The target is a bacterial plasmid stabilization protein, and the binder is an antibody Fv.

Target sequence: MAKYRVAFSDRAKKEMLSLSEETFNRIAEGCKRLEENPIPDGKHIKKLKGYESLFRLRVGDYRIVFHWKGSEVNIATILTRQDFGKKY

Starting design, the first parent: VH: QVQLVESGGGVVQPGRSLRLSCAASGFSIRDFDMHWVRQAPGKGLEWVALIEYKESKKYYADSVKGRFTISRDNSKNTVYLQVNTLRAEDTALYYCARAYSIFSSILKSILKYWGQGTLVTVSS VL: QSVLTQPPSVSAAPGQMVTISCSGSSSKIDEDSVSWYQHLPGTAPKLLIYDVYRRASGIPDRFSGSKSGTSVTLGITGLQTGDEADYYCGTSFISSSYLVFGGGTKLTVL

Folding the sequences together gives this model.
């Protein structure tokens, strides 16, 4: 049984659906690992400074922004590295 | 390369049972919702059953509830359909299919990969 | 009985275009997540279109999906004799993961 529940916002669902099948599956696999462990590791998962309970997961050229509270992990948006850098 | 290979079909009398198997390769079934779909002679596709990747929750079409049981063995990478109390109307080609994505909440019940099917004939 | 309605058959000559409609008879059907499947005799069904508009990997762009109101449509242009098959729309009920398929449309290429 997964330790955490991973859900996608409506925005993140639309962003996922705009991706190629290959990229979709790579990002989905990354997000599935958050079901077991969303804890920052300084490499793939980092807490975002200046935000309450906001984190990013790195999958290749993509940054997956998620909110984590208790056992709930909520994927907020899927950004390219470049767009992530502009916002965060 | 993703492949699904069904087996276990055959000719049986009404009231008897069969166990259908779906051997998967190229992916781990523990990560995906897995489905059975059938097609009776001269008919269209009919969804039969689903086992969710998480918690192995199971869902069935009304036509088979109480008679069919879907299950899986992740260590053998195989999905099963136990078909009990067979009726003439259960005669069909039975396909195993895999969901498109590991998060069914993003893409509902999209069947990307299908096997070749295994034939069940219920005849007296 | 099918809660997704498709025409039973369509036909056209090679090089022409056809459309196949799929419409739900109930508000319980998720018409925003409709998929299309091609079923050639003797083969496994093949996913063509998902989420109404999106082509599956490896599907040529002469296959397309569209939606108008509650009706979802598969379009096939540049018809080839190899396109002769049965075509099914499929979706789920809004409140569940249960799948439902349309009754199927037989495409004949004359």
């Amino acid at each position: 049984m997964a330790k955490y529940r991973v859900a996608f916002s409506d925005r993140a669902k639309k962003e996922m659906l705009s991706l190629s099948e290959e990229t979709f599956n790579r990002i989905a696999e990354g997000c599935k690992r958050l079901e077991e462990n969303p804890i920052p590791d300084g490499k793939h998962i980092k807490k975002l400074k200046g935000y309450e309970s906001l984190f990013r997961l790195r999958v290749g050229d993509y940054r997956i922004v998620f909110h984590w509270k208790g056992s709930e992990v909520n994927i907020a948006t899927i950004l390219t590295r470049q767009d992530f850098g502009k916002k965060y | 390369q993703v492949q699904l290979v069904e087996s276990g079909g055959g000719v049986v009398q009404p009231g008897r049972s069969l166990r259908l198997s779906c051997a998967a390769s190229g992916f781990s079934i523990r990560d995906f919702d897995m489905h059975w779909v059938r097609q009776a002679p001269g008919k269209g596709l009919e969804w039969v059953a689903l086992i969710e990747y998480k918690e192995s929750k199971k869902y069935y079409a009304d036509s088979v509830k109480g008679r069919f049981t879907i299950s899986r063995d992740n260590s053998k990478n195989t999905v099963y359909l136990q078909v009990n109390t067979l009726r003439a109307e259960d005669t069909a080609l039975y396909y195993c299919a895999r969901a498109y994505s590991i998060f069914s909440s993003i893409l509902k019940s999209i069947l990307k990969y299908w096997g070749q099917g295994t034939l069940v004939t219920v005849s007296s | 009985q099918s809660v997704l309605t498709q025409p039973p058959s369509v036909s056209a000559a090679p090089g022409q275009m056809v459309t196949i409609s799929c419409s739900g008879s109930s508000s319980k059907i998720d018409e925003d997540s409709v998929s299309w499947y091609q079923h050639l005799p003797g083969t496994a069904p093949k996913l063509l279109i998902y989420d109404v508009y999106r082509r599956a990997s490896g599907i040529p762009d002469r296959f397309s999906g569209s939606k108008s109101g509650t009706s979802v449509t598969l379009g096939i242009t540049g018809l080839q004799t190899g396109d002769e098959a049965d075509y099914y729309c499929g979706t789920s009920f809004i409140s569940s993961s249960y799948l439902v398929f349309g009754g199927g449309t037989k495409l004949t290429v004359l």

All structures here are computed models, and whether a change raises, lowers or preserves binding is likewise a computed judgment, not a measurement. Residues are numbered sequentially along each chain, not by an antibody scheme.

The first variant carries the heavy-chain substitution I106N, in CDR-H3. In the parent, I106 sits against the target's F8, M16, L17 and F24, an almost entirely greasy set of neighbors. In terms of binding, I106N is predicted to be a step backward from the parent, so the starting design stays in place. The model does not settle on a placement for N106, so no new contacts can be read. The likely reason is polarity: an amide is a poor substitute for a hydrocarbon side chain among these neighbors.

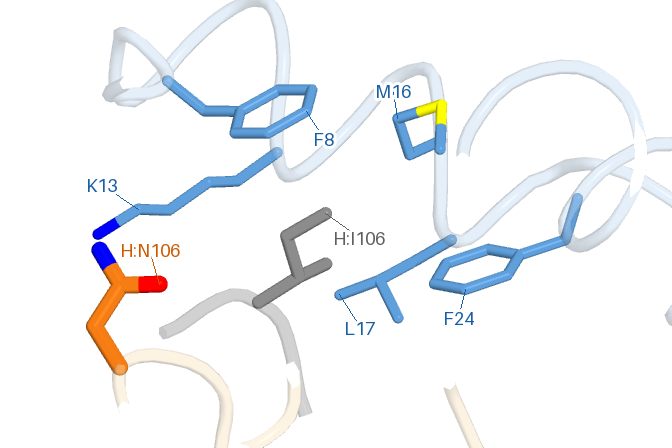
Heavy-chain I106N laid onto the parent's pose, with the old side chain in gray, the new one in orange and target residues F8, K13, M16, L17 and F24 in blue. In every panel, a dashed line is a polar contact in that particular model; only those that persist from model to model count as bonds in the text.

Next comes heavy-chain D31H, in CDR-H1. D31 lies against the target's K32 and forms a salt bridge with it. Predicted interface score for D31H against the target: likely worse than that of the parent, which is unchanged. H31 has no reliable modelled position. Aspartate carries a full negative charge to set against a lysine and histidine does not, so loss of that charge pairing probably accounts for the drop.

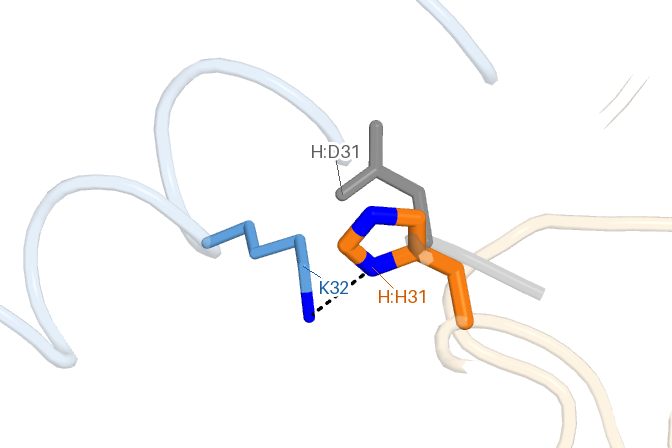
Heavy-chain D31H beside target residue K32.

The third variant is heavy-chain S101H, in CDR-H3. The parent's S101 is a small side chain resting on the target's F24. Entry type: variant. Change: S101H. Predicted verdict: destabilizing for binding. The parent stays the same. The model gives no dependable contacts for H101. Histidine is much bulkier than serine, and a site that accommodates the small residue may lack room for the larger one, though without a firm pose this is only a guess.

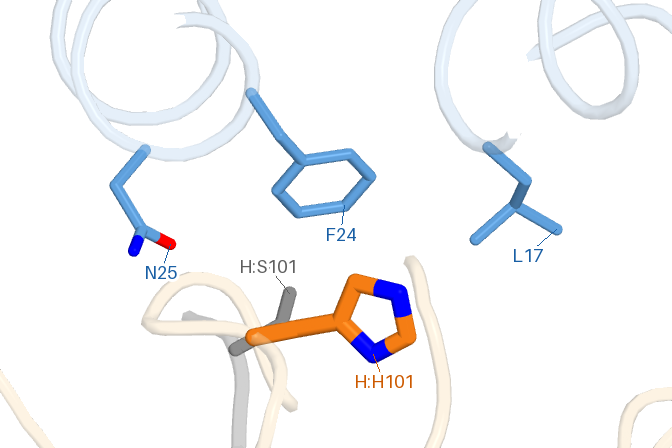
Heavy-chain S101H near target residues L17, F24 and N25.

Heavy-chain Y100D also falls in CDR-H3. Y100 lies over the target's E21 and F24, one acidic neighbor and one aromatic. The Y100D variant binds the target worse, probably, according to the prediction, and the starting design is still the parent. D100 finds no trustworthy placement. The swap removes an aromatic ring that rested on F24 and puts a negative charge where E21 already supplies one; either effect, or both, could explain the loss.

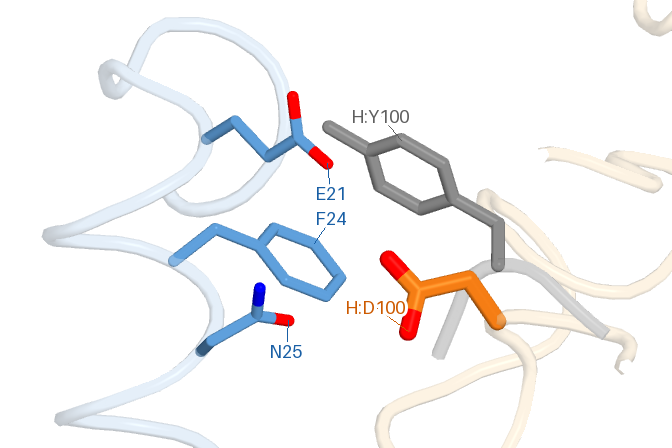
Heavy-chain Y100D laid onto the parent's pose, with target residues E21, F24 and N25.

Heavy-chain Y53L moves to CDR-H2, where Y53 makes a hydrogen bond to the target's E35. In terms of binding, Y53L is expected to be a step backward from the parent, which is kept. No contacts for L53 can be read with confidence. Leucine's side chain cannot hydrogen-bond at all, so it leaves the acidic E35 without its partner, and that is the probable cause.

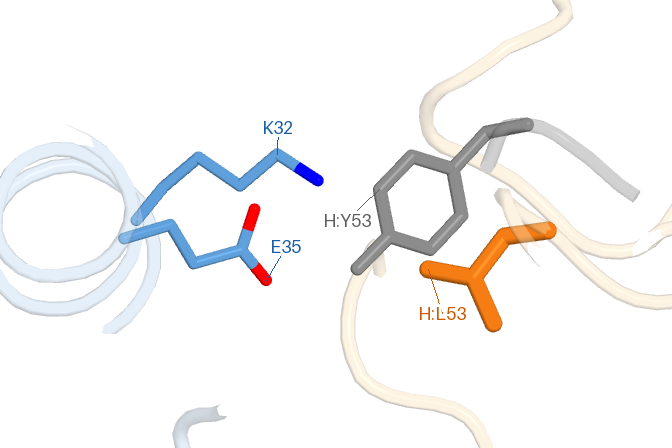
Heavy-chain Y53L near target residues K32 and E35.

Heavy-chain F103H returns to CDR-H3. F103 is among the most deeply engaged residues of the parent, touching the target's V6, F8, A28, C31 and K32. Predicted interface score for F103H against the target: likely worse than that of the parent, which carries on unchanged. The pose of H103 is uncertain. Histidine is smaller and more polar than phenylalanine, and so probably a weaker match for a largely nonpolar surface.

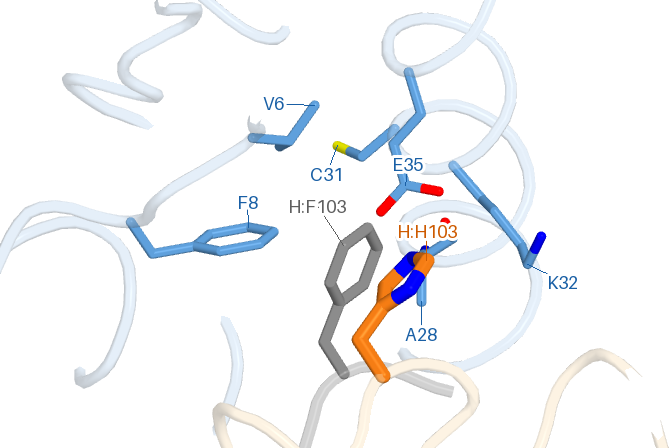
Heavy-chain F103H laid onto the parent's pose, with target residues V6, F8, A28, C31, K32 and E35.

The next variant is heavy-chain Y53R, again at the CDR-H2 position whose tyrosine hydrogen-bonds to the target's E35. Entry type: variant. Change: Y53R. Predicted verdict: stabilizing for binding. R53 is carried forward in a new parent. It now forms a salt bridge with E35, while heavy-chain I102 gives up its contact with the target's A28. Opposite charges probably make a stronger pairing here than the neutral tyrosine did, enough to outweigh the lost contact.

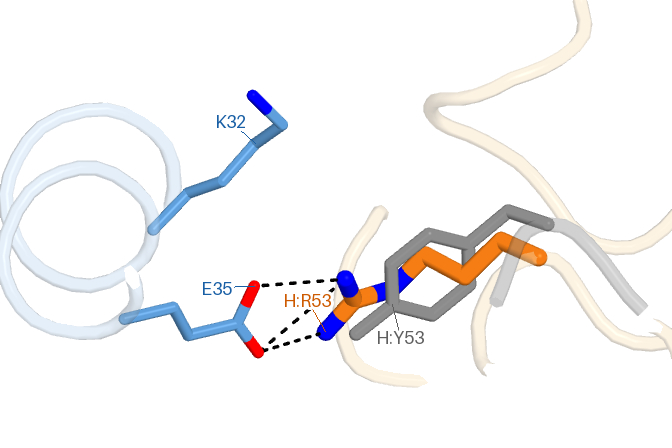
Heavy-chain Y53R near target residues K32 and E35.

On the R53 parent, heavy-chain I106E tests the CDR-H3 position that covers the target's F8, M16, L17 and F24. The I106E variant binds the target worse, probably, as modelled, and the R53 design remains the parent. E106 keeps only F8. Around it, I102 regains A28, and heavy-chain L107 picks up F8 and K13 but loses L17. These gains do not appear to compensate for placing a charged side chain among mostly nonpolar neighbors.

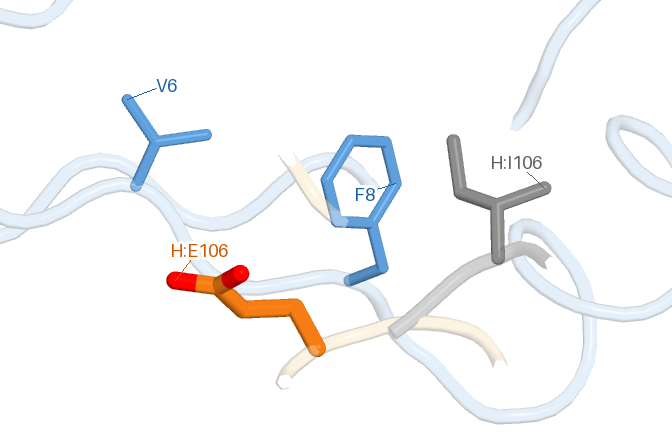
Heavy-chain I106E, with the old binder laid onto the new pose and target residues V6 and F8 drawn.

Heavy-chain I106Y places an aromatic residue at the same position, in place of the isoleucine that touches the target's F8, M16, L17 and F24. In terms of binding, I106Y is predicted to be a large step backward from the parent, which stays the R53 design. The model offers no firm placement for Y106. Tyrosine is considerably larger than isoleucine and carries a hydroxyl, so poor fit is the likelier explanation, though the contacts cannot confirm it.

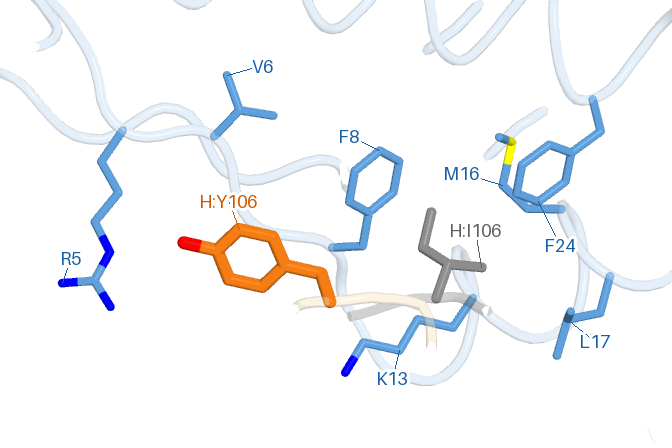
Heavy-chain I106Y laid onto the parent's pose, with target residues R5, V6, F8, K13, M16, L17 and F24.

Heavy-chain I106L exchanges that isoleucine, with its contacts to F8, M16, L17 and F24 of the target, for its isomer. Predicted interface score for I106L against the target: likely better than that of the parent. L106 joins R53 in the new parent. It holds F8, M16 and F24, trades L17 for K13, and its backbone hydrogen-bonds to K13; I102 also touches A28 again. Leucine keeps the size and greasiness of isoleucine but branches differently, which may let it settle better.

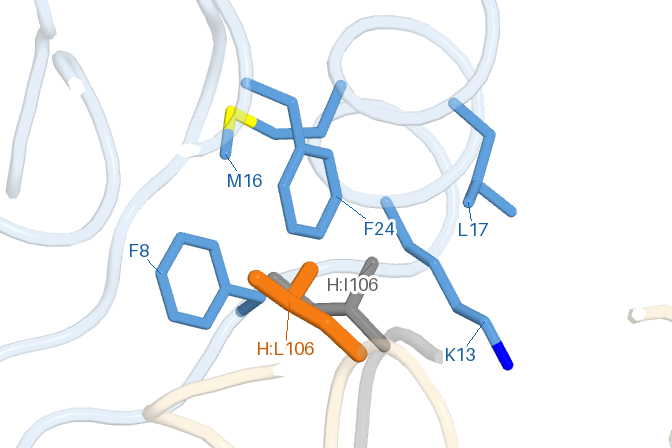
Heavy-chain I106L with target residues F8, K13, M16, L17 and F24.

The next variant combines heavy-chain R53E with light-chain S57T, in CDR-L2. R53 holds its salt bridge with the target's E35, and S57 makes only marginal contact with the target's E21. Entry type: variant. Change: R53E + S57T. Predicted verdict: destabilizing for binding. The parent keeps R53 and S57. E53 pairs with the target's K32 instead, heavy-chain D31 loses its contacts with K32, K54 comes away from E35, and T57 has no lasting contact. A negative side chain cannot form a salt bridge with E35, a likely source of trouble, but this pair alone cannot apportion the loss.

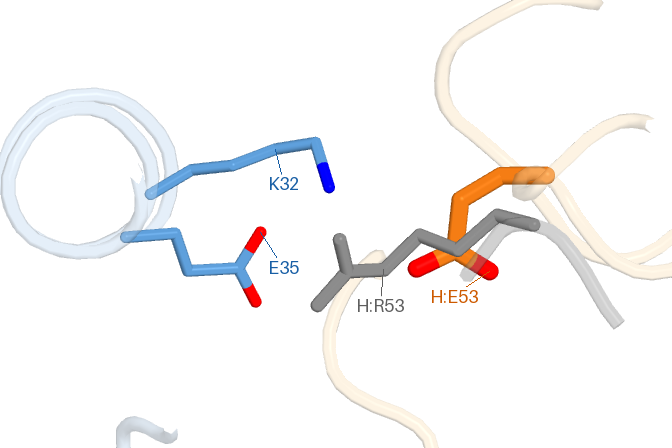
Heavy-chain R53E near target residues K32 and E35.

Light-chain S57T is then modelled alone on the same parent, where S57 just grazes the target's E21. The S57T variant binds the target about equally, probably, by prediction, and the parent is retained. T57 hydrogen-bonds to E21, but the backbone hydrogen bond from heavy-chain L106 to K13 disappears. One gain and one loss may roughly cancel. The result also suggests that R53E accounts for most of the preceding pair's deficit.

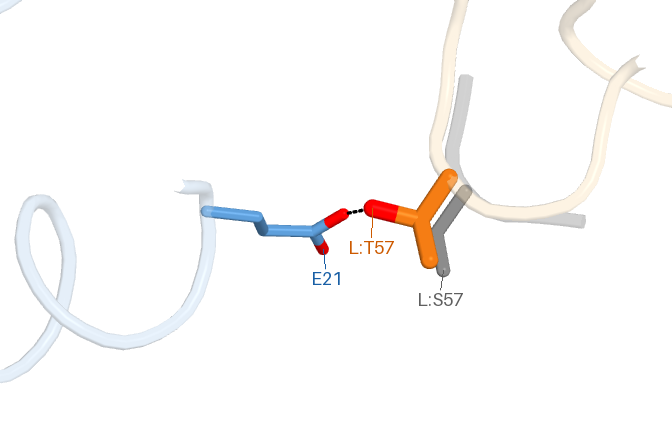
Light-chain S57T beside target residue E21.

Heavy-chain F103H comes up again, now on the parent with R53 and L106. Here F103 touches the target's V6, F8, A28, C31, K32 and also E35. In terms of binding, F103H is predicted to be a large step backward from the parent, which does not change. H103 again lacks a dependable pose. The same inference holds: the site probably needs a large, nonpolar aromatic side chain, and histidine is a poor replacement.

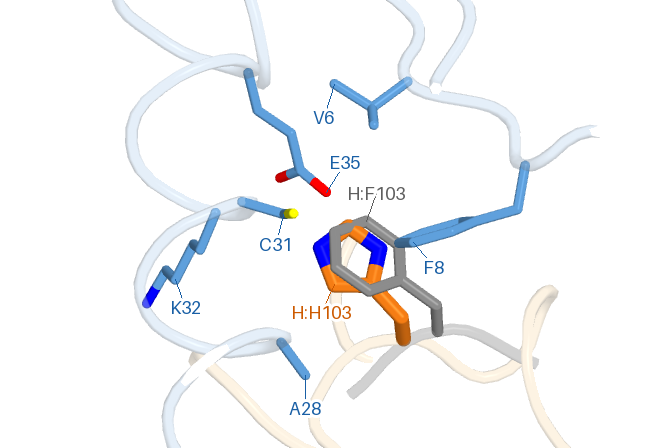
Heavy-chain F103H with target residues V6, F8, A28, C31, K32 and E35.

Heavy-chain K112R lies near the end of CDR-H3, where K112 forms a salt bridge with the target's E21. Predicted interface score for K112R against the target: likely better than that of the parent. R112 is carried forward with R53 and L106. The salt bridge to E21 persists, and heavy-chain K54 loses its packing against E35. The listed contacts therefore do not explain the gain; arginine's broader charged group may simply suit E21 better.

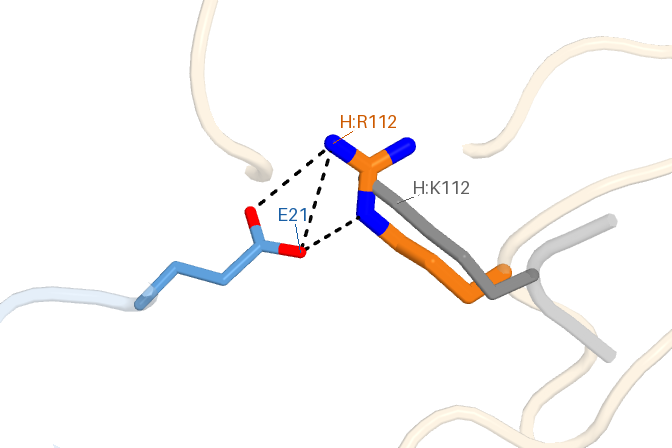
Heavy-chain K112R beside target residue E21.

A second pair joins heavy-chain Y100F, in CDR-H3, with light-chain A56P, in CDR-L2. Y100 covers the target's E21 and F24; A56 has no steady contact. Entry type: variant. Change: Y100F + A56P. Predicted verdict: stabilizing for binding. Both substitutions enter the parent. F100 keeps E21 and F24, P56 grazes E21, the backbone of light-chain S57 hydrogen-bonds to E21, and light-chain R54 loses its packing on L17. The tyrosine hydroxyl seems dispensable in this context, but the two changes were never separated, so neither can claim the gain.

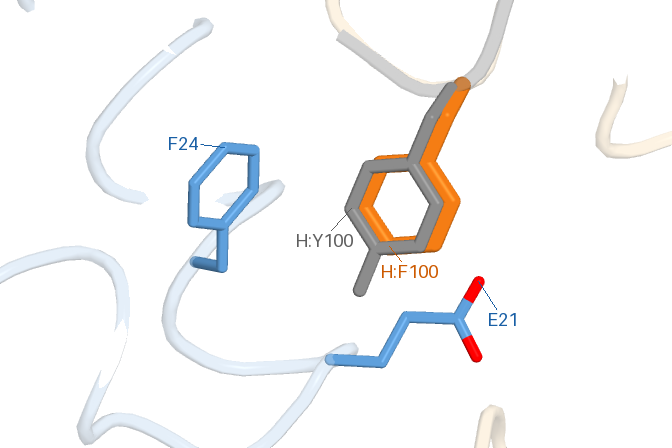
Heavy-chain Y100F with target residues E21 and F24.

The last variant is heavy-chain E55Y, in CDR-H2, where E55 has no steady contact with the target. The E55Y variant binds the target about equally, probably, in the computed ranking, and the parent stands. Y55 makes no steady contact either, which fits the lack of effect.

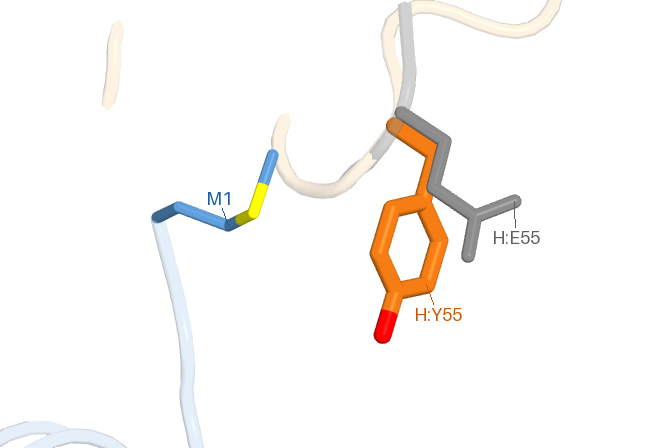
Heavy-chain E55Y near target residue M1.

The overall best design therefore carries heavy-chain Y53R + I106L + K112R + Y100F and light-chain A56P, and is predicted to bind far better than the starting design.

Final design: VH: QVQLVESGGGVVQPGRSLRLSCAASGFSIRDFDMHWVRQAPGKGLEWVALIERKESKKYYADSVKGRFTISRDNSKNTVYLQVNTLRAEDTALYYCARAFSIFSSLLKSILRYWGQGTLVTVSS VL: QSVLTQPPSVSAAPGQMVTISCSGSSSKIDEDSVSWYQHLPGTAPKLLIYDVYRRPSGIPDRFSGSKSGTSVTLGITGLQTGDEADYYCGTSFISSSYLVFGGGTKLTVL

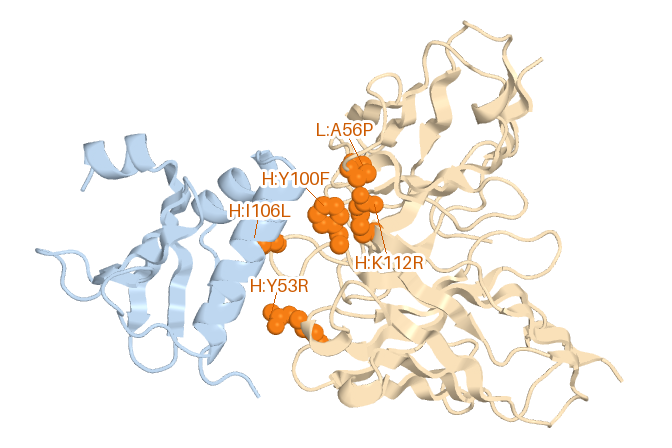
The whole final complex, with the target in pale blue, the binder in pale orange and the side chains that differ from the start as orange spheres.

Taken together, the predictions favor a binder that fills the target's greasy patch with heavy-chain CDR-H3 and pairs charges around it. At 103, phenylalanine is favored over histidine in both contexts tried. At 106, leucine is favored over isoleucine, while asparagine, glutamate and tyrosine all lose ground: the side chain should be nonpolar and of moderate size. At 100, an aromatic ring over F24 looks useful and aspartate does not, though phenylalanine's own share of its gain is unknown because A56P came with it. At 101, serine is preferred to histidine, the only alternative tried.

Around that patch, charge matters. E35 favors arginine at heavy-chain 53 over tyrosine; leucine does worse than tyrosine, and glutamate appears unfavorable, with slight doubt because it was tried alongside S57T. E21 favors a positive residue at 112, arginine ahead of lysine. K32 favors keeping aspartate at heavy-chain 31 rather than histidine. Light-chain 57 tolerates serine or threonine, and heavy-chain 55, out of contact, offers little leverage. The things to avoid are polar or oversized side chains at 106, loss of the phenylalanine at 103, and negative charge facing E21 or E35.